# Antibody swaps at the surface of a Cetobacterium HMA domain

The target is an HMA (heavy-metal-associated) domain-containing protein from Cetobacterium, possibly a single domain of it.

Target sequence: MKKTIWIKNFVSRENADNIKSVFTDIKEVDSITVDYDARTVVLKTSEVFSDAKIRELFKRANSTYEILKIE

Starting antibody Fv: VH: QVQLQQPGTDLVKPGASVKLSCKASGYIDTDVFFHWVKQRPGQGLEWIGNIHLGNGVINQNEKFKNKATLTVDKSSSTAYMHLSSLTSEDSAVYYCAILQEGEEYWGQGTTLTVSS VL: DIVMTQSQKFMSTSVGDRVSVTCKASQNIKKFVAWYQQKPGQSPKALIYSASHRFSGVPDRFTGSGSGTDFTLTISDVQSEDLTEYFCEQFYSYPATFGGGTKLEIK

Co-folded model of the target and the binder:
């Protein structure tokens, strides 16, 4: 599965890094690319993650963010 | 869907203070920001700032730092903006807005009139 | 603060026409522009985010383009309900700032 999470604002680079770290420890996550300057998170997984699951994982980050869209 | 409820009008005297409210009805996630926007008649839109519902983090336009104070009540999904030391420059429509699940929701705005 | 300039305050058009509203940023803001529609007495309605992506429910006749400093909202096949005011907004850096608006009027 591939999803692109469009971010309105990461608030800070630390917040973007904190989001990345939550996903890197999940075995079903094949890759996560956090591009602070483009304000995107590209998530590739070995199984289907619902939008609700993705939002829940974002909430586990010690982070502040505003998601525009998950597609 | 989500509706943002704002009082329609408020009339206040110069020098007074006012607390404007923005209550979300329906389901909203705690990972949203409430944004506040000012619009004076015949003028454009000014972004005042935002506040995160879940953790209270504030980002604010420096222009409004000594004018507006943003707070939230997480349990009622309500954002507040306190405006102090009111002058005629503060007469405007004040909107709140949130972005949730790819949709932007705007309140109908509160028309504040500061008049002697 | 980043200044967003909409050089045309008023533009005349007709139903069925194609019209382009422009917005210029005072510095490179990459693609971090949104476009809003506002009808008299109503709150703004978001049309476009990230320069070219439509919000849900926004008709295909609204398209956004540009990057860097020059941005355009194009309305193809203008409808009577489109004859209202349009604002650009940058959220590249705090504080967010809006253009001064462009009002589309009947020719």
């Amino acid at each position: 599965m591939k999803k692109t999470i469009w971010i309105k604002n990461f608030v800070s680079r630390e917040n973007a890094d904190n989001i990345k770290s939550v996903f890197t420890d999940i075995k079903e996550v094949d890759s996560i690319t956090v591009d602070y300057d483009a304000r995107t998170v590209v998530l590739k997984t070995s199984e289907v993650f619902s939008d609700a699951k993705i939002r829940e994982l974002f909430k586990r980050a010690n982070s502040t963010y505003e998601i525009l869209k998950i597609e | 869907q989500v509706q943002l409820q704002q009082p329609g009008t408020d009339l206040v005297k110069p020098g007074a203070s006012v607390k404007l409210s923005c209550k979300a009805s329906g389901y909203i996630d705690t990972d949203v920001f409430f944004h506040w926007v000012k619009q004076r008649p015949g003028q454009g839109l000014e972004w005042i700032g935002n506040i995160h519902l879940g953790n209270g983090v504030i980002n604010q336009n420096e222009k409004f730092k000594n004018k507006a104070t943003l707070t939230v009540d997480k349990s009622s999904s309500t954002a507040y903006m306190h405006l102090s030391s009111l002058t005629s420059e503060d007469s405007a429509v004040y909107y709140c807005a949130i972005l949730q699940e790819g949709e932007e929701y705007w309140g109908q705005g509160t028309t504040l009139t500061v008049s002697s | 603060d980043i200044v967003m300039t909409q050089s045309q305050k008023f533009m005349s058009t007709s139903v069925g026409d194609r019209v382009s509203v422009t917005c210029k940023a005072s510095q490179n803001i990459k693609k971090f522009v949104a476009w809003y529609q506002q009808k008299p007495g109503q709150s703004p309605k978001a049309l476009i985010y990230s320069a070219s992506h439509r919000f849900s429910g926004v008709p295909d006749r609204f398209t956004g383009s540009g990057s860097g400093t020059d941005f355009t909202l194009t309305i193809s096949d203008v409808q009577s309900e489109d004859l209202t005011e349009y604002f650009c907004e940058q959220f590249y850096s705090y504080p967010a700032t809006f253009g001064g608006g462009t009002k589309l009027e009947i020719k």

The site spans strands (Trp6, Arg39, Leu68, Lys69), loops (Lys8, Thr64, Glu66) and helical positions (Ala38, Lys59). Antibody residues are marked HC or LC and numbered sequentially along each chain; unmarked residues belong to the target. All structures and binding effects here are computed, not measured. Each mutant is compared with the parent sequence, the best design up to that point.

## The strands at Trp6 and Leu68

The first mutant combines LC Lys31Glu, at a position without steady contact, and LC Tyr49Phe, where the framework tyrosine lies against Leu68 and Lys69. It is predicted to bind far more tightly and becomes the parent sequence. The pose shifts: LC Phe49 also reaches Trp6, LC Phe91 gains Leu68, and LC Glu31 grazes Ala38. Shedding a hydroxyl and a positive charge may both suit this lysine-rich surface, but the pair cannot apportion credit.

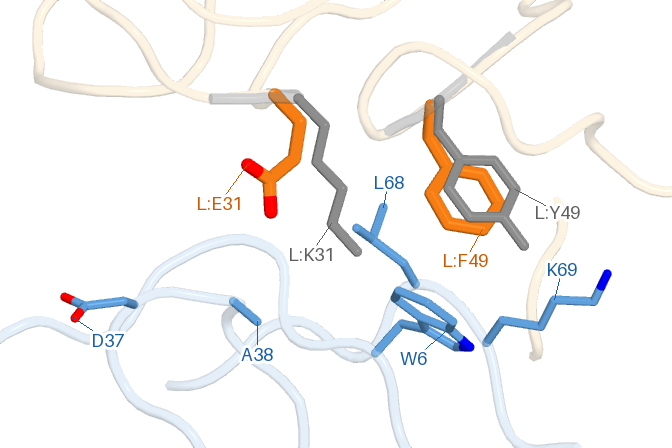
LC Tyr49Phe and LC Lys31Glu near Trp6, Ala38 and Leu68, with old side chains gray, new ones orange and target residues blue. These views use one predicted model apiece and draw its polar contacts as dashes; only those that persist from model to model count as bonds in the text.

HC His35Leu replaces a hydrogen-bond partner of Glu66, while LC Phe49Leu replaces the ring against Trp6, Leu68 and Lys69. This mutant ranks far lower. HC Leu35 has no lasting contact, and LC Leu49 touches only Lys8 and Leu68. Either the lost hydrogen bond or the lost ring could be responsible.

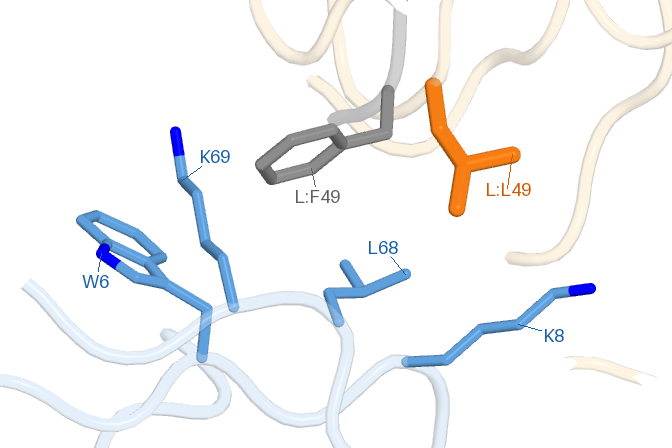
LC Phe49Leu with Trp6, Lys8, Leu68 and Lys69.

## The faces at Glu66 and Arg39

Three conservative swaps come together: HC Phe33Tyr at the contact with Thr64 and Glu66, HC Leu99Ile at Leu68, and LC Phe32Tyr at Ala38 and Arg39. The mutant is expected to be a much weaker binder. It has no reliable placement on the target, so contacts cannot show why.

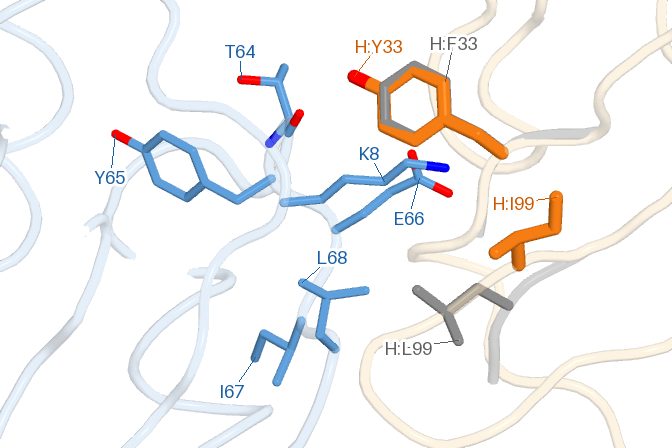
HC Phe33Tyr and HC Leu99Ile, overlaid on the parent's pose, near Thr64, Glu66 and Leu68.

LC Phe32Leu alone trims the side chain resting on Ala38 and Arg39. The swap is predicted to be neutral and is not kept. Leucine retains Arg39, and the salt bridge from LC Lys30 to Asp37 gives way as one forms from HC Glu104 to Lys8. Gains and losses may cancel.

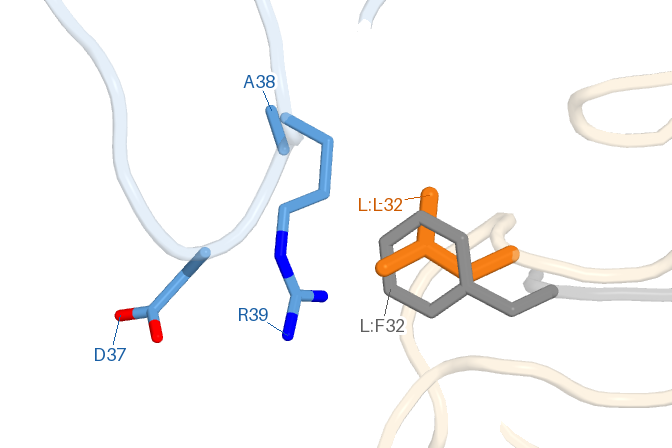
LC Phe32Leu beside Asp37, Ala38 and Arg39.

LC Glu31Arg changes the residue grazing Ala38, and LC Phe49Tyr restores the hydroxyl by Trp6, Leu68 and Lys69. Much weaker binding is predicted. The arginine finds no steady partner and the tyrosine loses Trp6, which fits a preference for the parent's pair without separating the two positions.

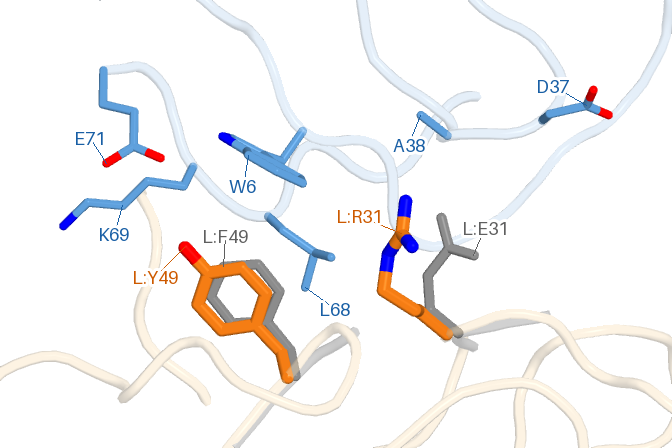
LC Phe49Tyr and LC Glu31Arg near Trp6, Ala38, Leu68 and Lys69.

LC His53Phe alters a contact with Trp6, and LC Tyr92Trp enlarges a residue whose backbone hydrogen-bonds to Arg39. Together they are predicted to be strongly deleterious. Both contacts survive, and the tryptophan also leans on Arg39. However, LC Phe49 loses Trp6, LC Phe91 loses Leu68 and the Asp37 salt bridge breaks, suggesting that added bulk displaces neighbours.

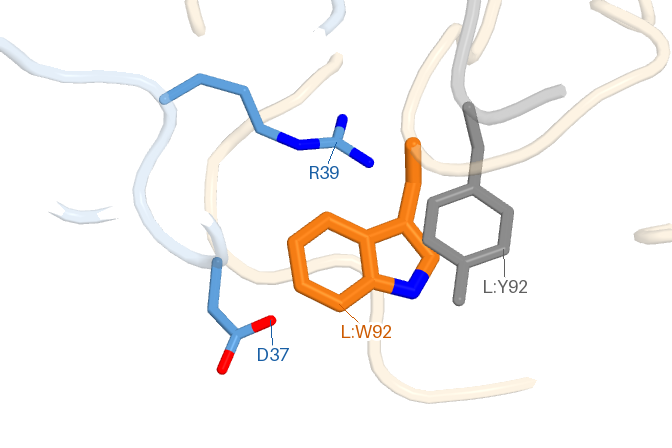
LC Tyr92Trp with Asp37 and Arg39.

LC Glu31Trp and LC Phe32Trp put large rings at positions facing Ala38 and, for the latter, Arg39; LC Arg54Gln changes a residue brushing Lys69. The mutant ranks far below the parent sequence. No dependable pose emerges, so crowding by adjacent tryptophans is only a guess.

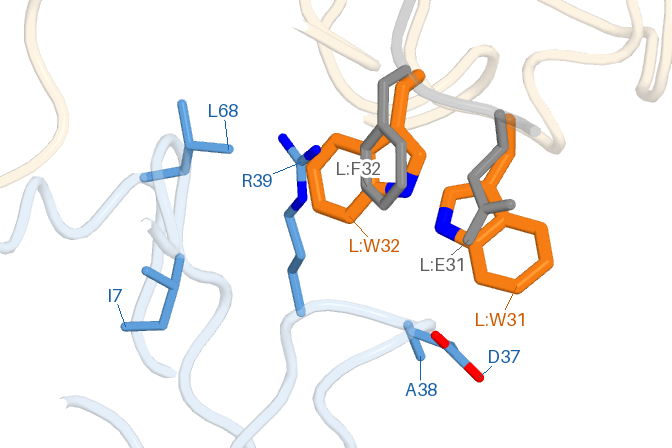
LC Phe32Trp and LC Glu31Trp near Asp37, Ala38 and Arg39.

## The loops at Thr64 and Lys8

HC Phe33Asn replaces the ring against Thr64 and Glu66, alongside HC His52Ser and LC Ala96Trp at positions without steady contact in the parent. The combination is predicted to be beneficial, and all three are carried forward. HC Asn33 hydrogen-bonds to the Thr64 backbone and still touches Glu66. HC Ser52 skims Thr64, LC Trp96 lightly meets Lys8 and Val11, and new bonds link HC Asp31 to Lys59 and HC Asn55 to Ser63. Smaller polar residues may fit this polar loop more closely, though no swap is isolated.

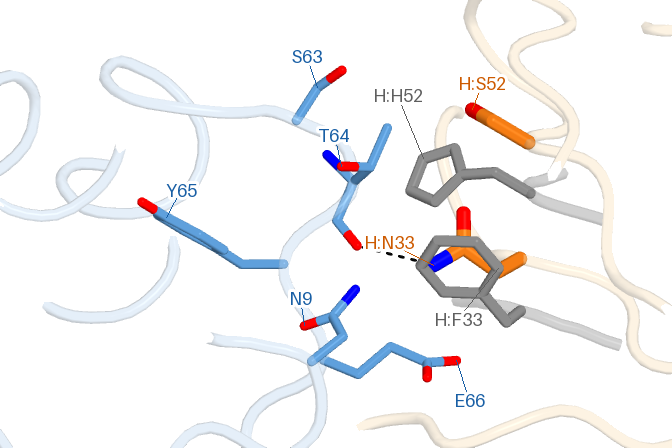
HC Phe33Asn and HC His52Ser near Ser63, Thr64 and Glu66.

LC Tyr92Gly removes the side chain from the backbone contact with Arg39, and LC Trp96Leu shrinks the residue near Lys8 and Val11. A far weaker binder is expected. The backbone bond persists, but LC Leu96 falls out of contact, and salt bridges from LC Glu89 to Lys8 and HC Asp31 to Lys59 disappear. One or both rings may brace the interface.

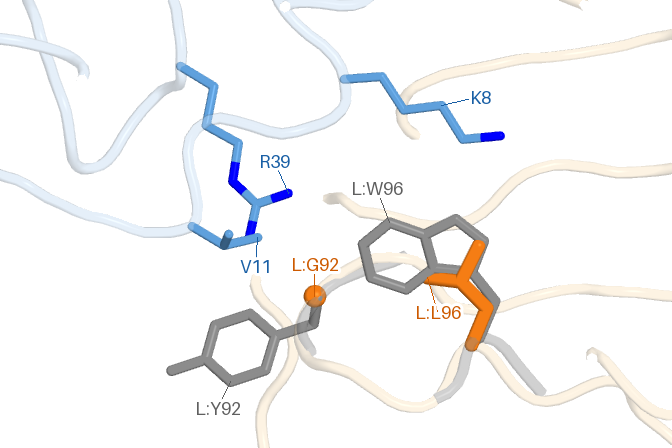
LC Tyr92Gly and LC Trp96Leu with Lys8, Val11 and Arg39.

## The surface around Leu68 and Arg39

LC Phe49Val removes the ring against Trp6, Leu68 and Lys69. It accompanies LC Phe91Leu, where the old residue touches Lys8 and Leu68 and bonds to Arg39 through its backbone. The mutant ranks much lower, and its pose is uncertain. Smaller side chains plausibly leave the hydrophobic patch around Leu68 poorly covered.

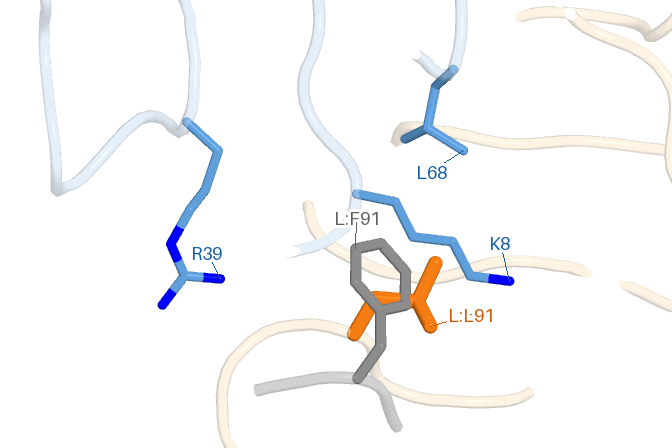
LC Phe91Leu among Lys8, Arg39 and Leu68.

HC Glu101His takes an acid away from Arg55, while LC Phe32Asp introduces one at the contact with Ala38 and Arg39. The pair is predicted to bind far more weakly. Without a trustworthy pose the cause is open, although lost charge complementarity and lost nonpolar packing are both candidates.

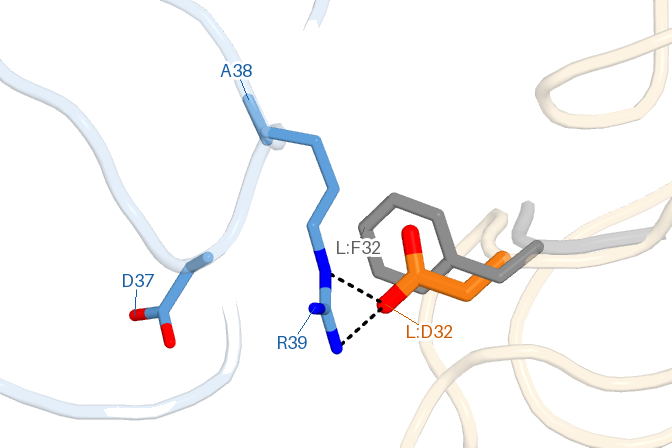
LC Phe32Asp near Asp37, Ala38 and Arg39.

HC Leu99Lys places a charge in CDR-H3, where leucine lies against Glu66 and Leu68. This single swap is predicted to be highly deleterious. Lysine touches the same residues but forms no salt bridge with Glu66, and the one between HC Glu104 and Lys8 is lost. An unpaired charge beside Leu68 is probably costly.

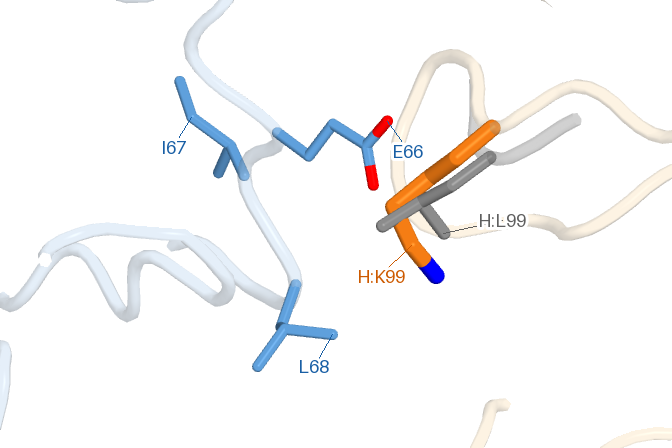
HC Leu99Lys with Glu66, Ile67 and Leu68.

LC Phe32Leu returns on the current parent sequence, whose phenylalanine still rests on Ala38 and Arg39. This time the mutant is predicted to bind more tightly and becomes the parent. Leucine keeps Arg39, LC Lys30 trades its Asp37 salt bridge for packing, and LC Trp96 gains Asn9. The contacts do not clearly explain the gain, but it appears to depend on the swaps adopted in between, at HC 33, HC 52 and LC 96.

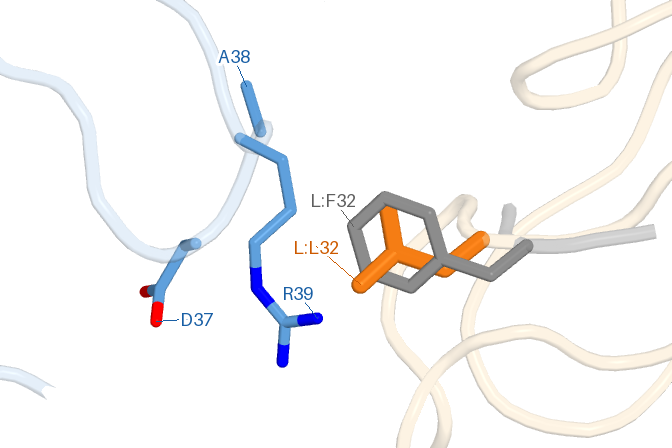
LC Phe32Leu next to Asp37, Ala38 and Arg39.

LC Phe49Tyr, now by itself, adds a hydroxyl to the ring against Trp6, Leu68 and Lys69. The mutant ranks lower. Its contacts are unchanged and do not explain the drop; the hydroxyl may be partly buried without a good partner.

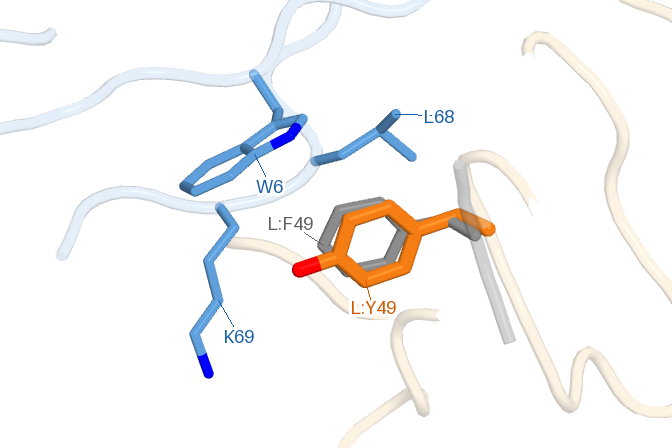
LC Phe49Tyr with Trp6, Leu68 and Lys69.

## The edge at Ser63

HC Asn55Thr replaces the CDR-H2 residue that hydrogen-bonds to Ser63. The predicted effect is neutral, and the parent stays. Threonine only brushes Ser63 and Thr64, so the bond seems to add little.

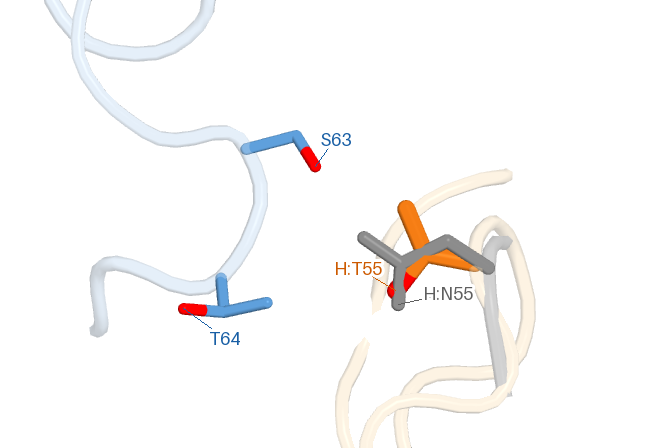
HC Asn55Thr beside Ser63 and Thr64.

HC Asn55Leu puts a nonpolar side chain in place of the same Ser63 partner. It ranks about level with the parent and is not adopted. Leucine skims Ser63 and Thr64, and HC Asp31 loses its Lys59 salt bridge. Water may compete for these bonds, limiting their worth.

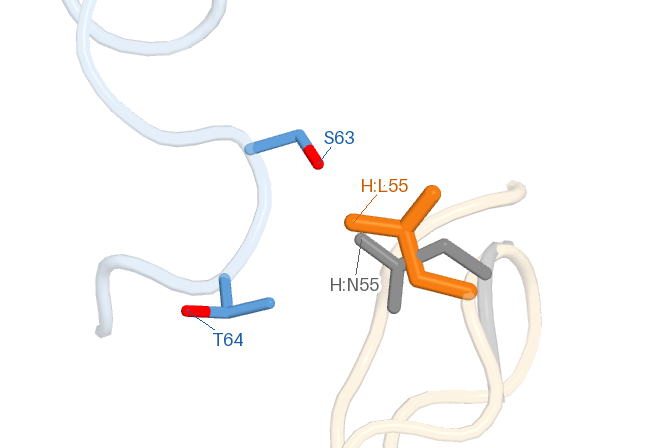
HC Asn55Leu beside Ser63 and Thr64.

## What the target asks of a binder

The best design carries HC Phe33Asn and His52Ser, with LC Lys31Glu, Phe32Leu, Tyr49Phe and Ala96Trp. It has a confidently modelled interface and is predicted to bind far more tightly than the starting antibody.

Final sequence: VH: QVQLQQPGTDLVKPGASVKLSCKASGYIDTDVNFHWVKQRPGQGLEWIGNISLGNGVINQNEKFKNKATLTVDKSSSTAYMHLSSLTSEDSAVYYCAILQEGEEYWGQGTTLTVSS VL: DIVMTQSQKFMSTSVGDRVSVTCKASQNIKELVAWYQQKPGQSPKALIFSASHRFSGVPDRFTGSGSGTDFTLTISDVQSEDLTEYFCEQFYSYPWTFGGGTKLEIK

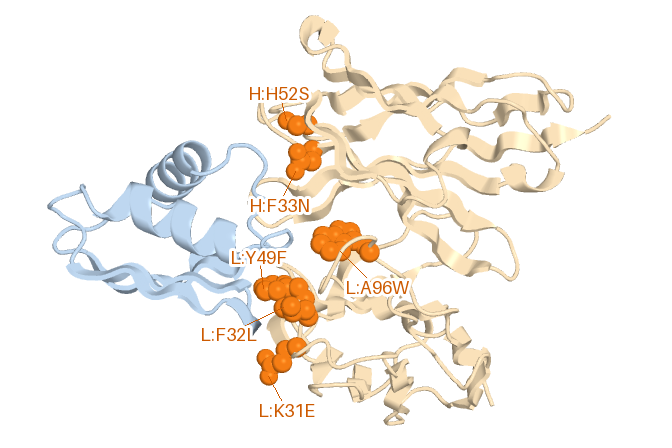
The final complex, with the target pale blue, the antibody pale orange and side chains that differ from the start as orange spheres.

The predictions favor nonpolar cover around Leu68, from LC Phe49, LC Phe91 and HC Leu99. Single swaps support phenylalanine over tyrosine at LC 49, leucine over lysine at HC 99 and, in the later background, leucine over phenylalanine at LC 32 against Arg39.

Around this core, the favored design offers hydrogen bonds to Thr64 and Glu66 from HC Asn33, and to Glu66 from HC His35. Acids meet the target's basic residues: HC Asp29 and Asp31 at Lys59, HC Glu101 at Arg55, and HC Glu104 and LC Glu89 at Lys8. LC Phe91 and Tyr92 hold Arg39 through their backbones, while LC Trp96 covers Lys8, Asn9 and Val11. HC 55 tolerates polar and nonpolar side chains.

Combined swaps also argue, less specifically, against a positive charge at LC 31, larger rings or aspartate at LC 32, extra bulk at LC 53 and 92, and stripping the rings from LC 49, 91, 92 or 96.